# Designing a minibinder against lumazine synthase

A lone tryptophan marks the binding site on our target, 6,7-dimethyl-8-ribityllumazine synthase from Legionellales. The site is largely helical and mixes hydrophobic with charged side chains.

Target sequence: MSNQNSVLVISSAYYATLAKKHLQQCEQFLQHSGLTYDIEHVKAGAYELPAVLLQFEKHRPYRGYLLLGLVLEGSTDHYQFIWQHLKECFIQFTLQGKFFGNAIVTASTHALLTERVEQGHRAKEAVEALNYLLNLNAKIKL

Starting 70-residue binder: SDDEDNPLSPDDKAIFDRLVQGTQDAIANGEFTVPKLAELISKAFARLPSARLAARVQVFALRVLEAERQ

Backbone model:
Amino acid sequence: MSNQNSVLVISSAYYATLAKKHLQQCEQFLQHSGLTYDIEHVKAGAYELPAVLLQFEKHRPYRGYLLLGLVLEGSTDHYQFIWQHLKECFIQFTLQGKFFGNAIVTASTHALLTERVEQGHRAKEAVEALNYLLNLNAKIKL
Amino acid sequence: SDDEDNPLSPDDKAIFDRLVQGTQDAIANGEFTVPKLAELISKAFARLPSARLAARVQVFALRVLEAERQ
């Protein structure tokens, strides 16, 4: 018997003040969707989020995961290195049927990153997408 | 075709439609494989996808994999 919540929020602490705001917005949308959740705080950037997901999948799996990260694009090489890693992980999670919401916000400047976080669009979209995935799986059971 | 009033932007819809078409073509030609689906998804994710696009791709991939298991 499990009394575990449905969603694990994996929240990168990088850009700590802004990350806290982003997490608060994601929590508000999760609560409005009626999704129960736990939070795993990660003292690393977005690059490490898939590894944390895989650790939980091996030892204490959730029904779905919400991945929170903030990325300043910096040099082209830095951003592309992070994205190539994330992309490969996301493809594998998709093919393995691991449900996740992508709440990673990127921007070219800190000011733009702040604006995008404060608008809350990525947080809303990620939670709505995850909620859709969790409810769709129940509906398409044959 | 979306179930929660989460329509894709025109750009995201074009990306998604190309994924669907490429997958249907591979199936029709008897050339569908899981690596081929991964390749098509990689093209759809050439840039960081919106959350809605990523979710639609996840749903599509699950449906295709279930259908092709038969």

All structures and outcomes here are computed, and none has been confirmed by experiment.

At the start, the loop between binder helices 2 and 3 lies against target Trp83. Helix 2 meets target Lys87 and Leu95, while helix 3 covers a surface that includes Ala129, Leu133 and Leu136. Each mutant is made from, and compared with, the best design so far, called the reference.

## 1. E4R

Does E4R impair binding? No, predicted binding is left intact. Glu4, in the binder's N-terminal loop, has no lasting target contact, and arginine only grazes target Tyr132 and Lys139. The position seems too peripheral for a charge reversal to matter, and Glu4 stays.

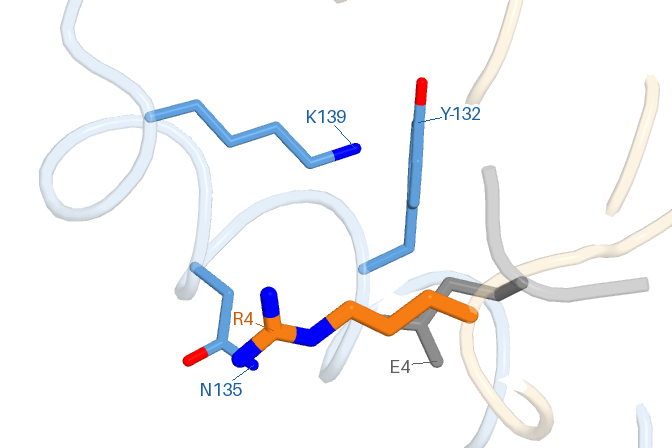
E4R near target Tyr132 and Lys139, with the old side chain gray, the new one orange and target residues blue. In every panel, a dashed line is a polar contact in that particular model; a bond that most other predictions lack is treated as absent in the text.

## 2. L48P

Is L48P harmful or helpful? Very helpful, the prediction suggests. Both residues rest against target Trp83 from the loop before helix 3, but new contacts appear elsewhere: binder Asp2 and Asp5 reach target Tyr132, and binder Arg52 meets target Glu125. Proline restricts the backbone and may hold the loop in a shape that seats the binder better. This mutant becomes the reference.

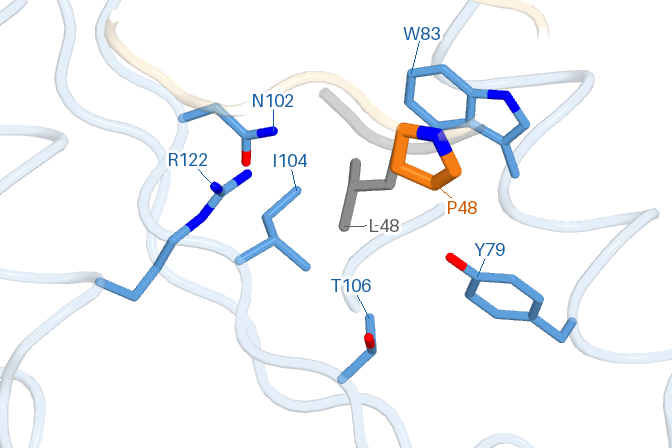
L48P beside target Tyr79, Trp83 and Arg122.

## 3. A55N

How does A55N stack up against the reference? Far behind it in predicted binding. Ala55 in helix 3 fits against target Ala129, Tyr132 and Leu133. Asparagine keeps Ala129 and hydrogen-bonds to the target's Glu125 backbone, but the binder shifts and its N-terminal loop releases Tyr132. The space probably suits a small, nonpolar residue.

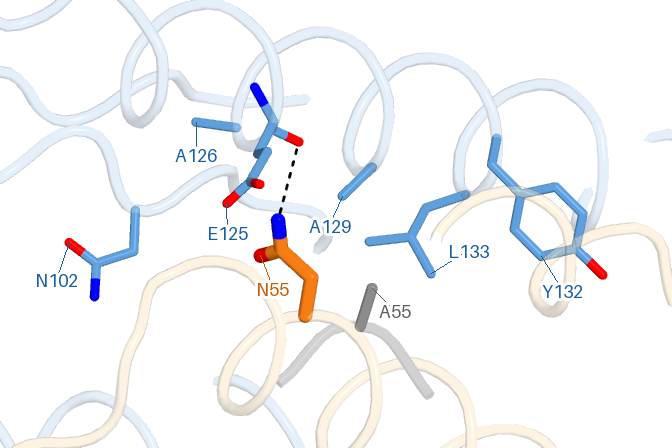
A55N among target Glu125, Ala129, Tyr132 and Leu133.

## 4. F45R

Does F45R impair binding? Yes, predicted binding suffers badly. Phe45 in helix 2 lies against target Lys87 and Ile91, and its backbone hydrogen-bonds to Trp83. With arginine, the binder cannot be placed reliably. A positive charge is plausibly unwelcome beside a lysine and a hydrophobic residue.

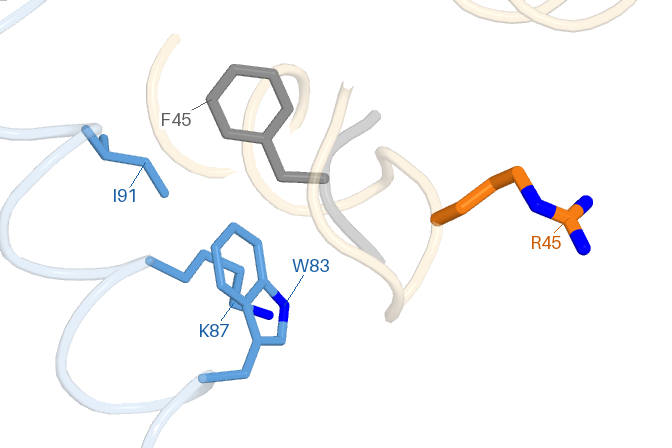
F45R laid onto the earlier design's pose, with target Trp83, Lys87 and Ile91.

## 5. R52F

Is R52F harmful or helpful? Harmful, by prediction. Arg52 in helix 3 touches target Glu125 and forms a salt bridge with Glu128. Phenylalanine contacts both, plus Ala129, but cannot pair with a charge, and binder Asp5, Ala51 and Ala55 each lose contact with a target residue. This acidic patch appears to prefer a positive partner.

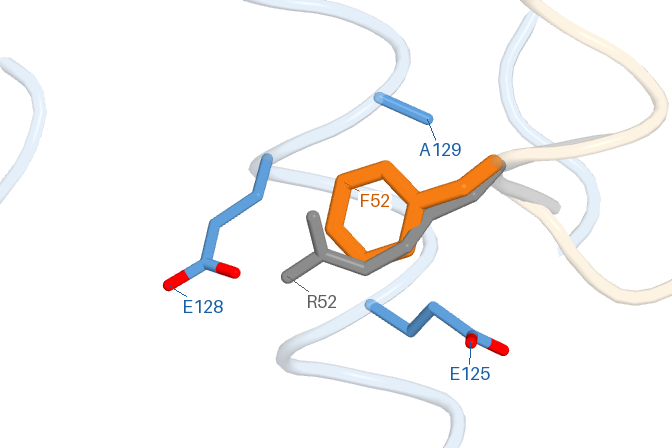
R52F facing target Glu125, Glu128 and Ala129.

## 6. S42P

How does S42P compare with the reference? It is predicted to fall far behind. Ser42 hydrogen-bonds to target Lys87, whereas the mutant has no dependable modelled position on the target. Proline removes the hydroxyl and may distort helix 2, a risk it does not carry in the loop at position 48.

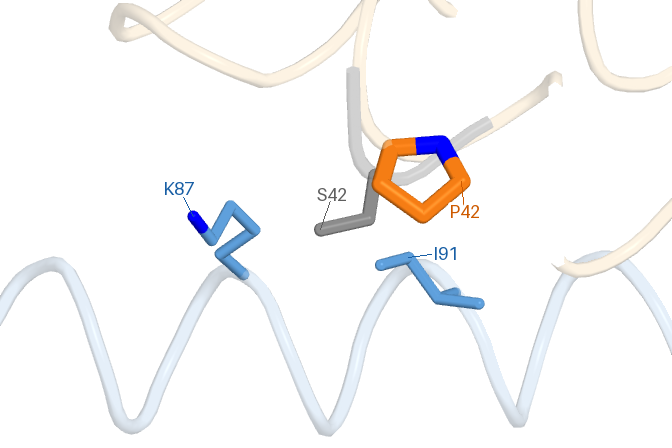
S42P near target Lys87 and Ile91.

## 7. R56V

Does R56V weaken binding? Yes, the predicted loss is large. Arg56 in helix 3 only brushes target Tyr132, and valine makes no stable contact. Yet binder Asp2, Asp5 and Asn6 all lose Tyr132, so the arginine may help position the N-terminal loop.

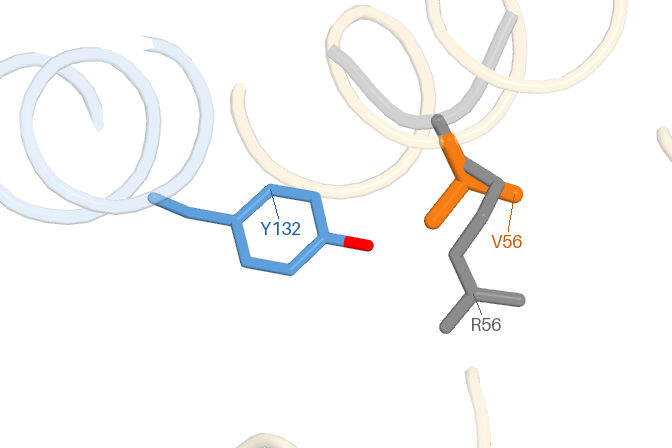
R56V beside target Tyr132.

## 8. R56I

Is the slightly bulkier R56I harmful or helpful? Very harmful, as modelled. Isoleucine also fails to engage the target. Binder Asp2 and Asn6 lose target Tyr132, and binder Arg52 loses its salt bridge. Extra hydrophobic bulk apparently cannot replace arginine's reach or charge.

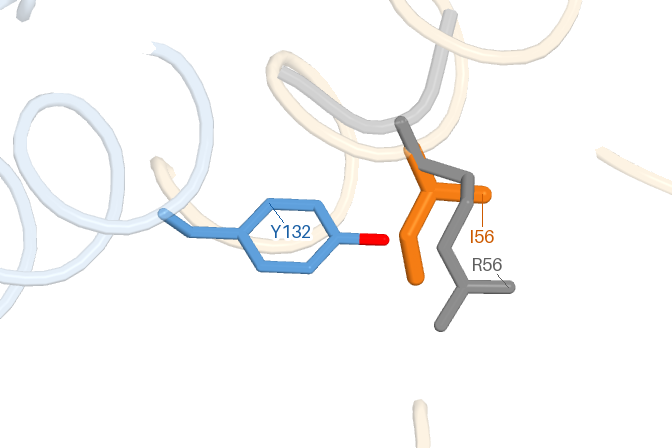
R56I beside target Tyr132.

## 9. S42K, F45V, R47K and Q58L

How does a mutant with S42K, F45V, R47K and Q58L stack up? Far behind the reference in predicted binding. In the reference, Ser42 and Phe45 engage target Lys87, and loop residue Arg47 skims target Trp83. Gln58 in helix 3 contacts target Thr94, Phe99 and Leu133 and hydrogen-bonds to the Lys98 backbone. The mutant yields no trustworthy complex, so its contacts are unknown, and no single mutation can be blamed.

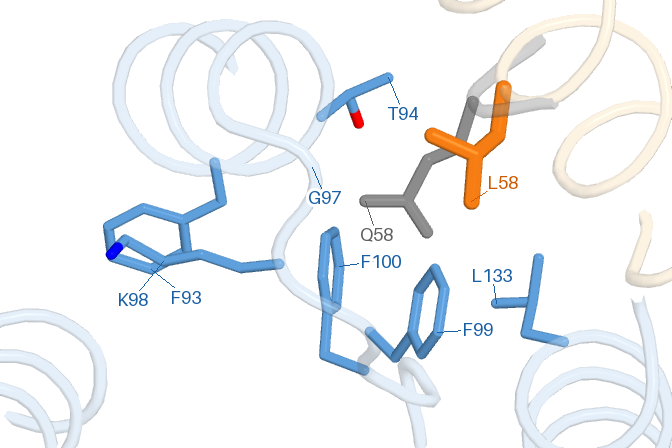
Q58L among target Thr94, Lys98, Phe99 and Leu133.

## 10. D5M

Does D5M impair binding? Yes, binding is predicted to weaken. Methionine keeps this loop position against target Tyr132, but neighboring Asn6 loses that contact, while binder Pro48 gains target Tyr79. Aspartate may support the loop's shape better, though the contacts do not settle it.

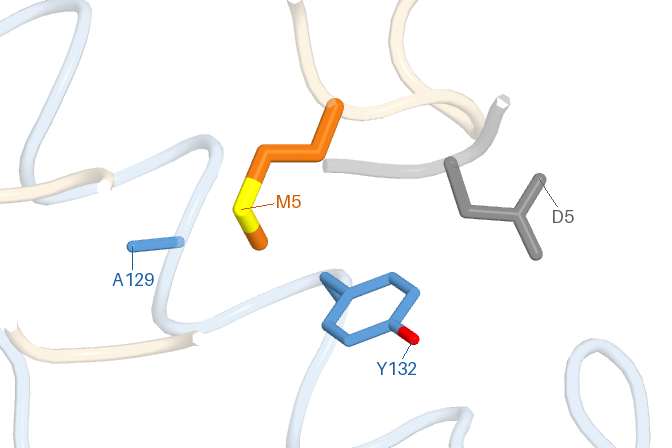
D5M near target Ala129 and Tyr132.

## 11. V34N, I41H, R52L and R56H

Are V34N, I41H, R52L and R56H together harmful or helpful? Strongly harmful, by prediction. In helix 2, position 34 still grazes target Leu95, and His41 adds Leu95 to its Ile91 contact. In helix 3, His56 still skims target Tyr132, but Leu52 leaves the acidic patch. Binder Asp2 and Asp5 also release Tyr132. These losses may explain the result, but the mutations cannot be separated.

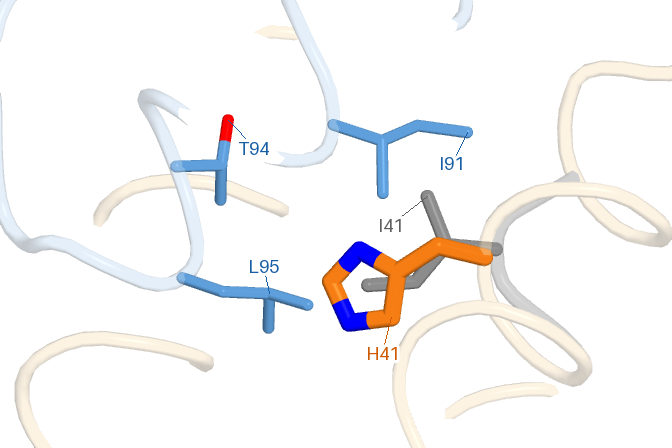
I41H beside target Ile91, Thr94 and Leu95.

## 12. L62R

How does L62R stack up against the reference? Ahead of it in predicted binding. Leu62 in helix 3 sits against target Gly97 and Phe99. Arginine keeps Gly97 and trades Phe99 for Leu142, the target's last residue. A long, positive side chain may suit the surroundings of the chain's end, although no salt bridge appears. L62R joins L48P in the reference.

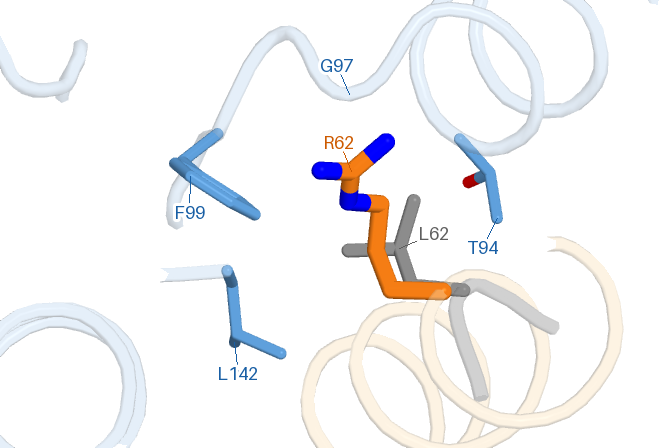
L62R with target Gly97, Phe99 and Leu142.

## 13. A51L

Does A51L impair binding? Yes, predicted binding drops sharply. Ala51 in helix 3 rests on target Glu125 and Ala126, and leucine adds Asn102 and Arg122. However, binder Arg52 loses its salt bridge, and Asp2 and Asp5 no longer pack against target Tyr132. The larger residue probably gains local contact at the expense of the overall fit.

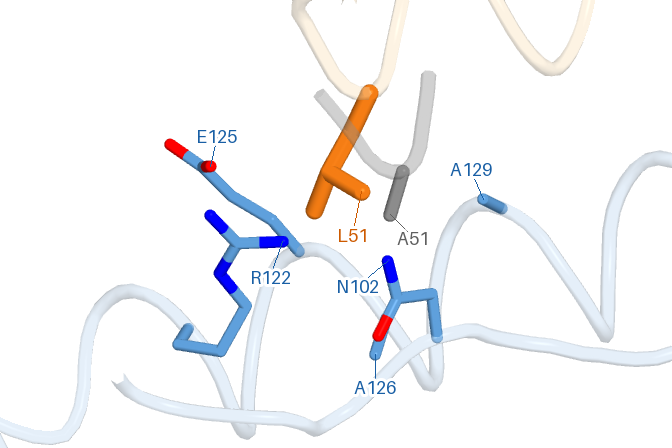
A51L among target Asn102, Arg122, Glu125 and Ala126.

## 14. S42L, P48E, R52Y and R62L

Is combining S42L, P48E, R52Y and R62L harmful or helpful? Very harmful, as computed. Leu42 presses against target Lys87 and Ile91, which serine now only grazes in the reference. Glu48 keeps target Trp83 and adds a hydrogen bond to Tyr79 and a salt bridge to Arg122. Tyr52 replaces the salt bridge to target Glu128 with a hydrogen bond, and Leu62 returns to target Phe99. Undoing both earlier gains may outweigh the new contacts, though no mutation's share is isolated.

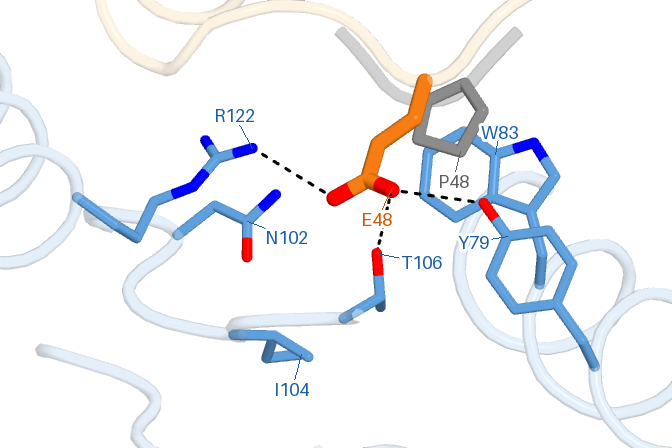
P48E with target Tyr79, Trp83 and Arg122.

## 15. K13R

How does K13R compare with the reference? Roughly level in predicted binding. Neither residue at this helix 1 position holds a target contact, and the charge is unchanged. The reference keeps Lys13.

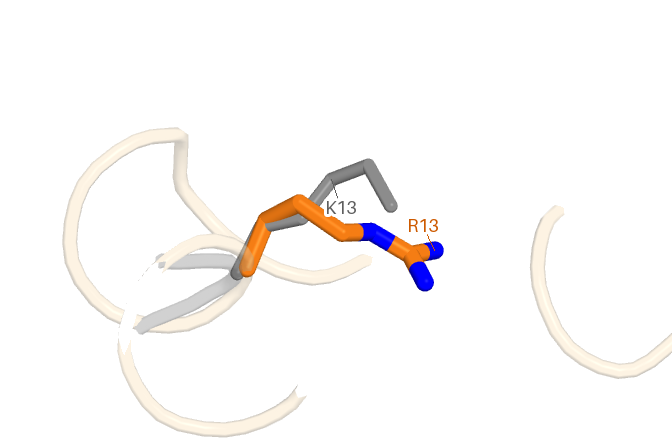
K13R, with no target residue close enough to draw.

## 16. D2E, K13R, S42D and A54V

Do D2E, K13R, S42D and A54V together impair binding? No, they greatly improve predicted binding. In the N-terminal loop, Glu2 preserves aspartate's hydrogen bond and packing with target Tyr132, while Arg13 remains off the interface. Asp42 in helix 2 packs against target Lys87 and Ile91 and forms a salt bridge with the lysine. Val54 in helix 3 reaches target Phe100, which alanine does not.

Elsewhere, binder Phe45 gains target Phe90 but loses its backbone bond to Trp83, and the backbone of binder Pro49 bonds to target Asn102. S42D and A54V are plausible contributors, but neither is tested alone. All four mutations are kept.

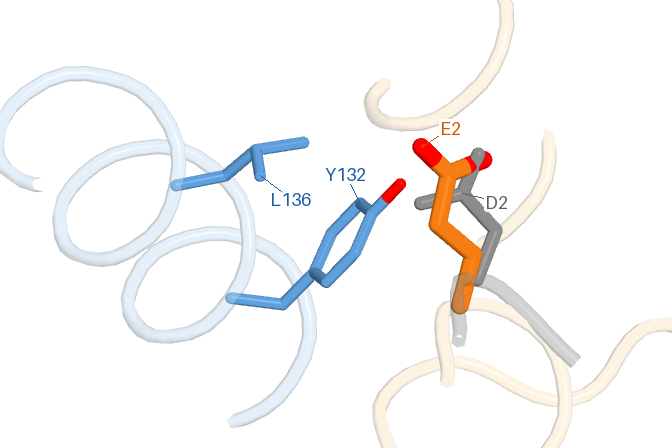
D2E near target Tyr132 and Leu136.

## What this target wants

Mutant 16 is the best design, with far better predicted binding than the start. It carries D2E, K13R, S42D, L48P, A54V and L62R.

Final sequence: SEDEDNPLSPDDRAIFDRLVQGTQDAIANGEFTVPKLAELIDKAFARPPSARLVARVQVFARRVLEAERQ

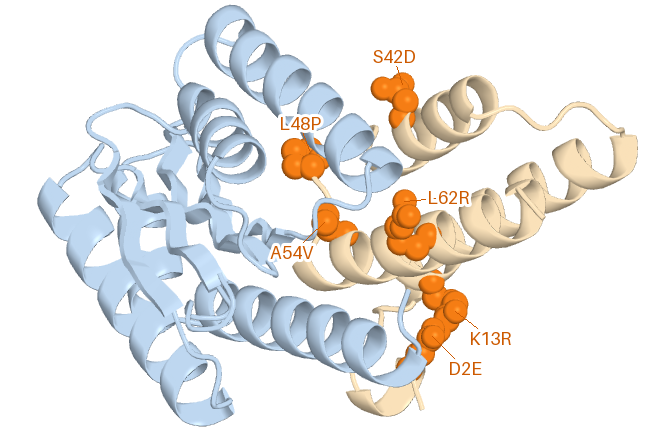
The final complex, with the target pale blue, the binder pale orange and side chains that differ from the start as orange spheres.

The predictions favor a binder loop with Pro48 and Pro49 against target Trp83. Along helix 2, they favor hydrophobic Val34, Leu37, Ile41 and Phe45 over target Phe90, Ile91 and Leu95, probably helped by an acid at position 42 facing target Lys87.

In helix 3, they favor small residues at 51 and 55, arginine at 52 opposite target Glu128, and arginine at 62 beside target Gly97. Binder Val54, Gln58, Val59 and Leu65 complete this face. Target Tyr132 is best met by the binder's Glu2, Asp5 and Asn6, perhaps supported by Arg56.

The predictions disfavor bulk at binder positions 51 and 55, proline at 42, arginine at 45, and hydrophobic replacements at 5, 52 and 56. A new local contact seems a poor trade when it costs the hold on target Tyr132 or Glu128.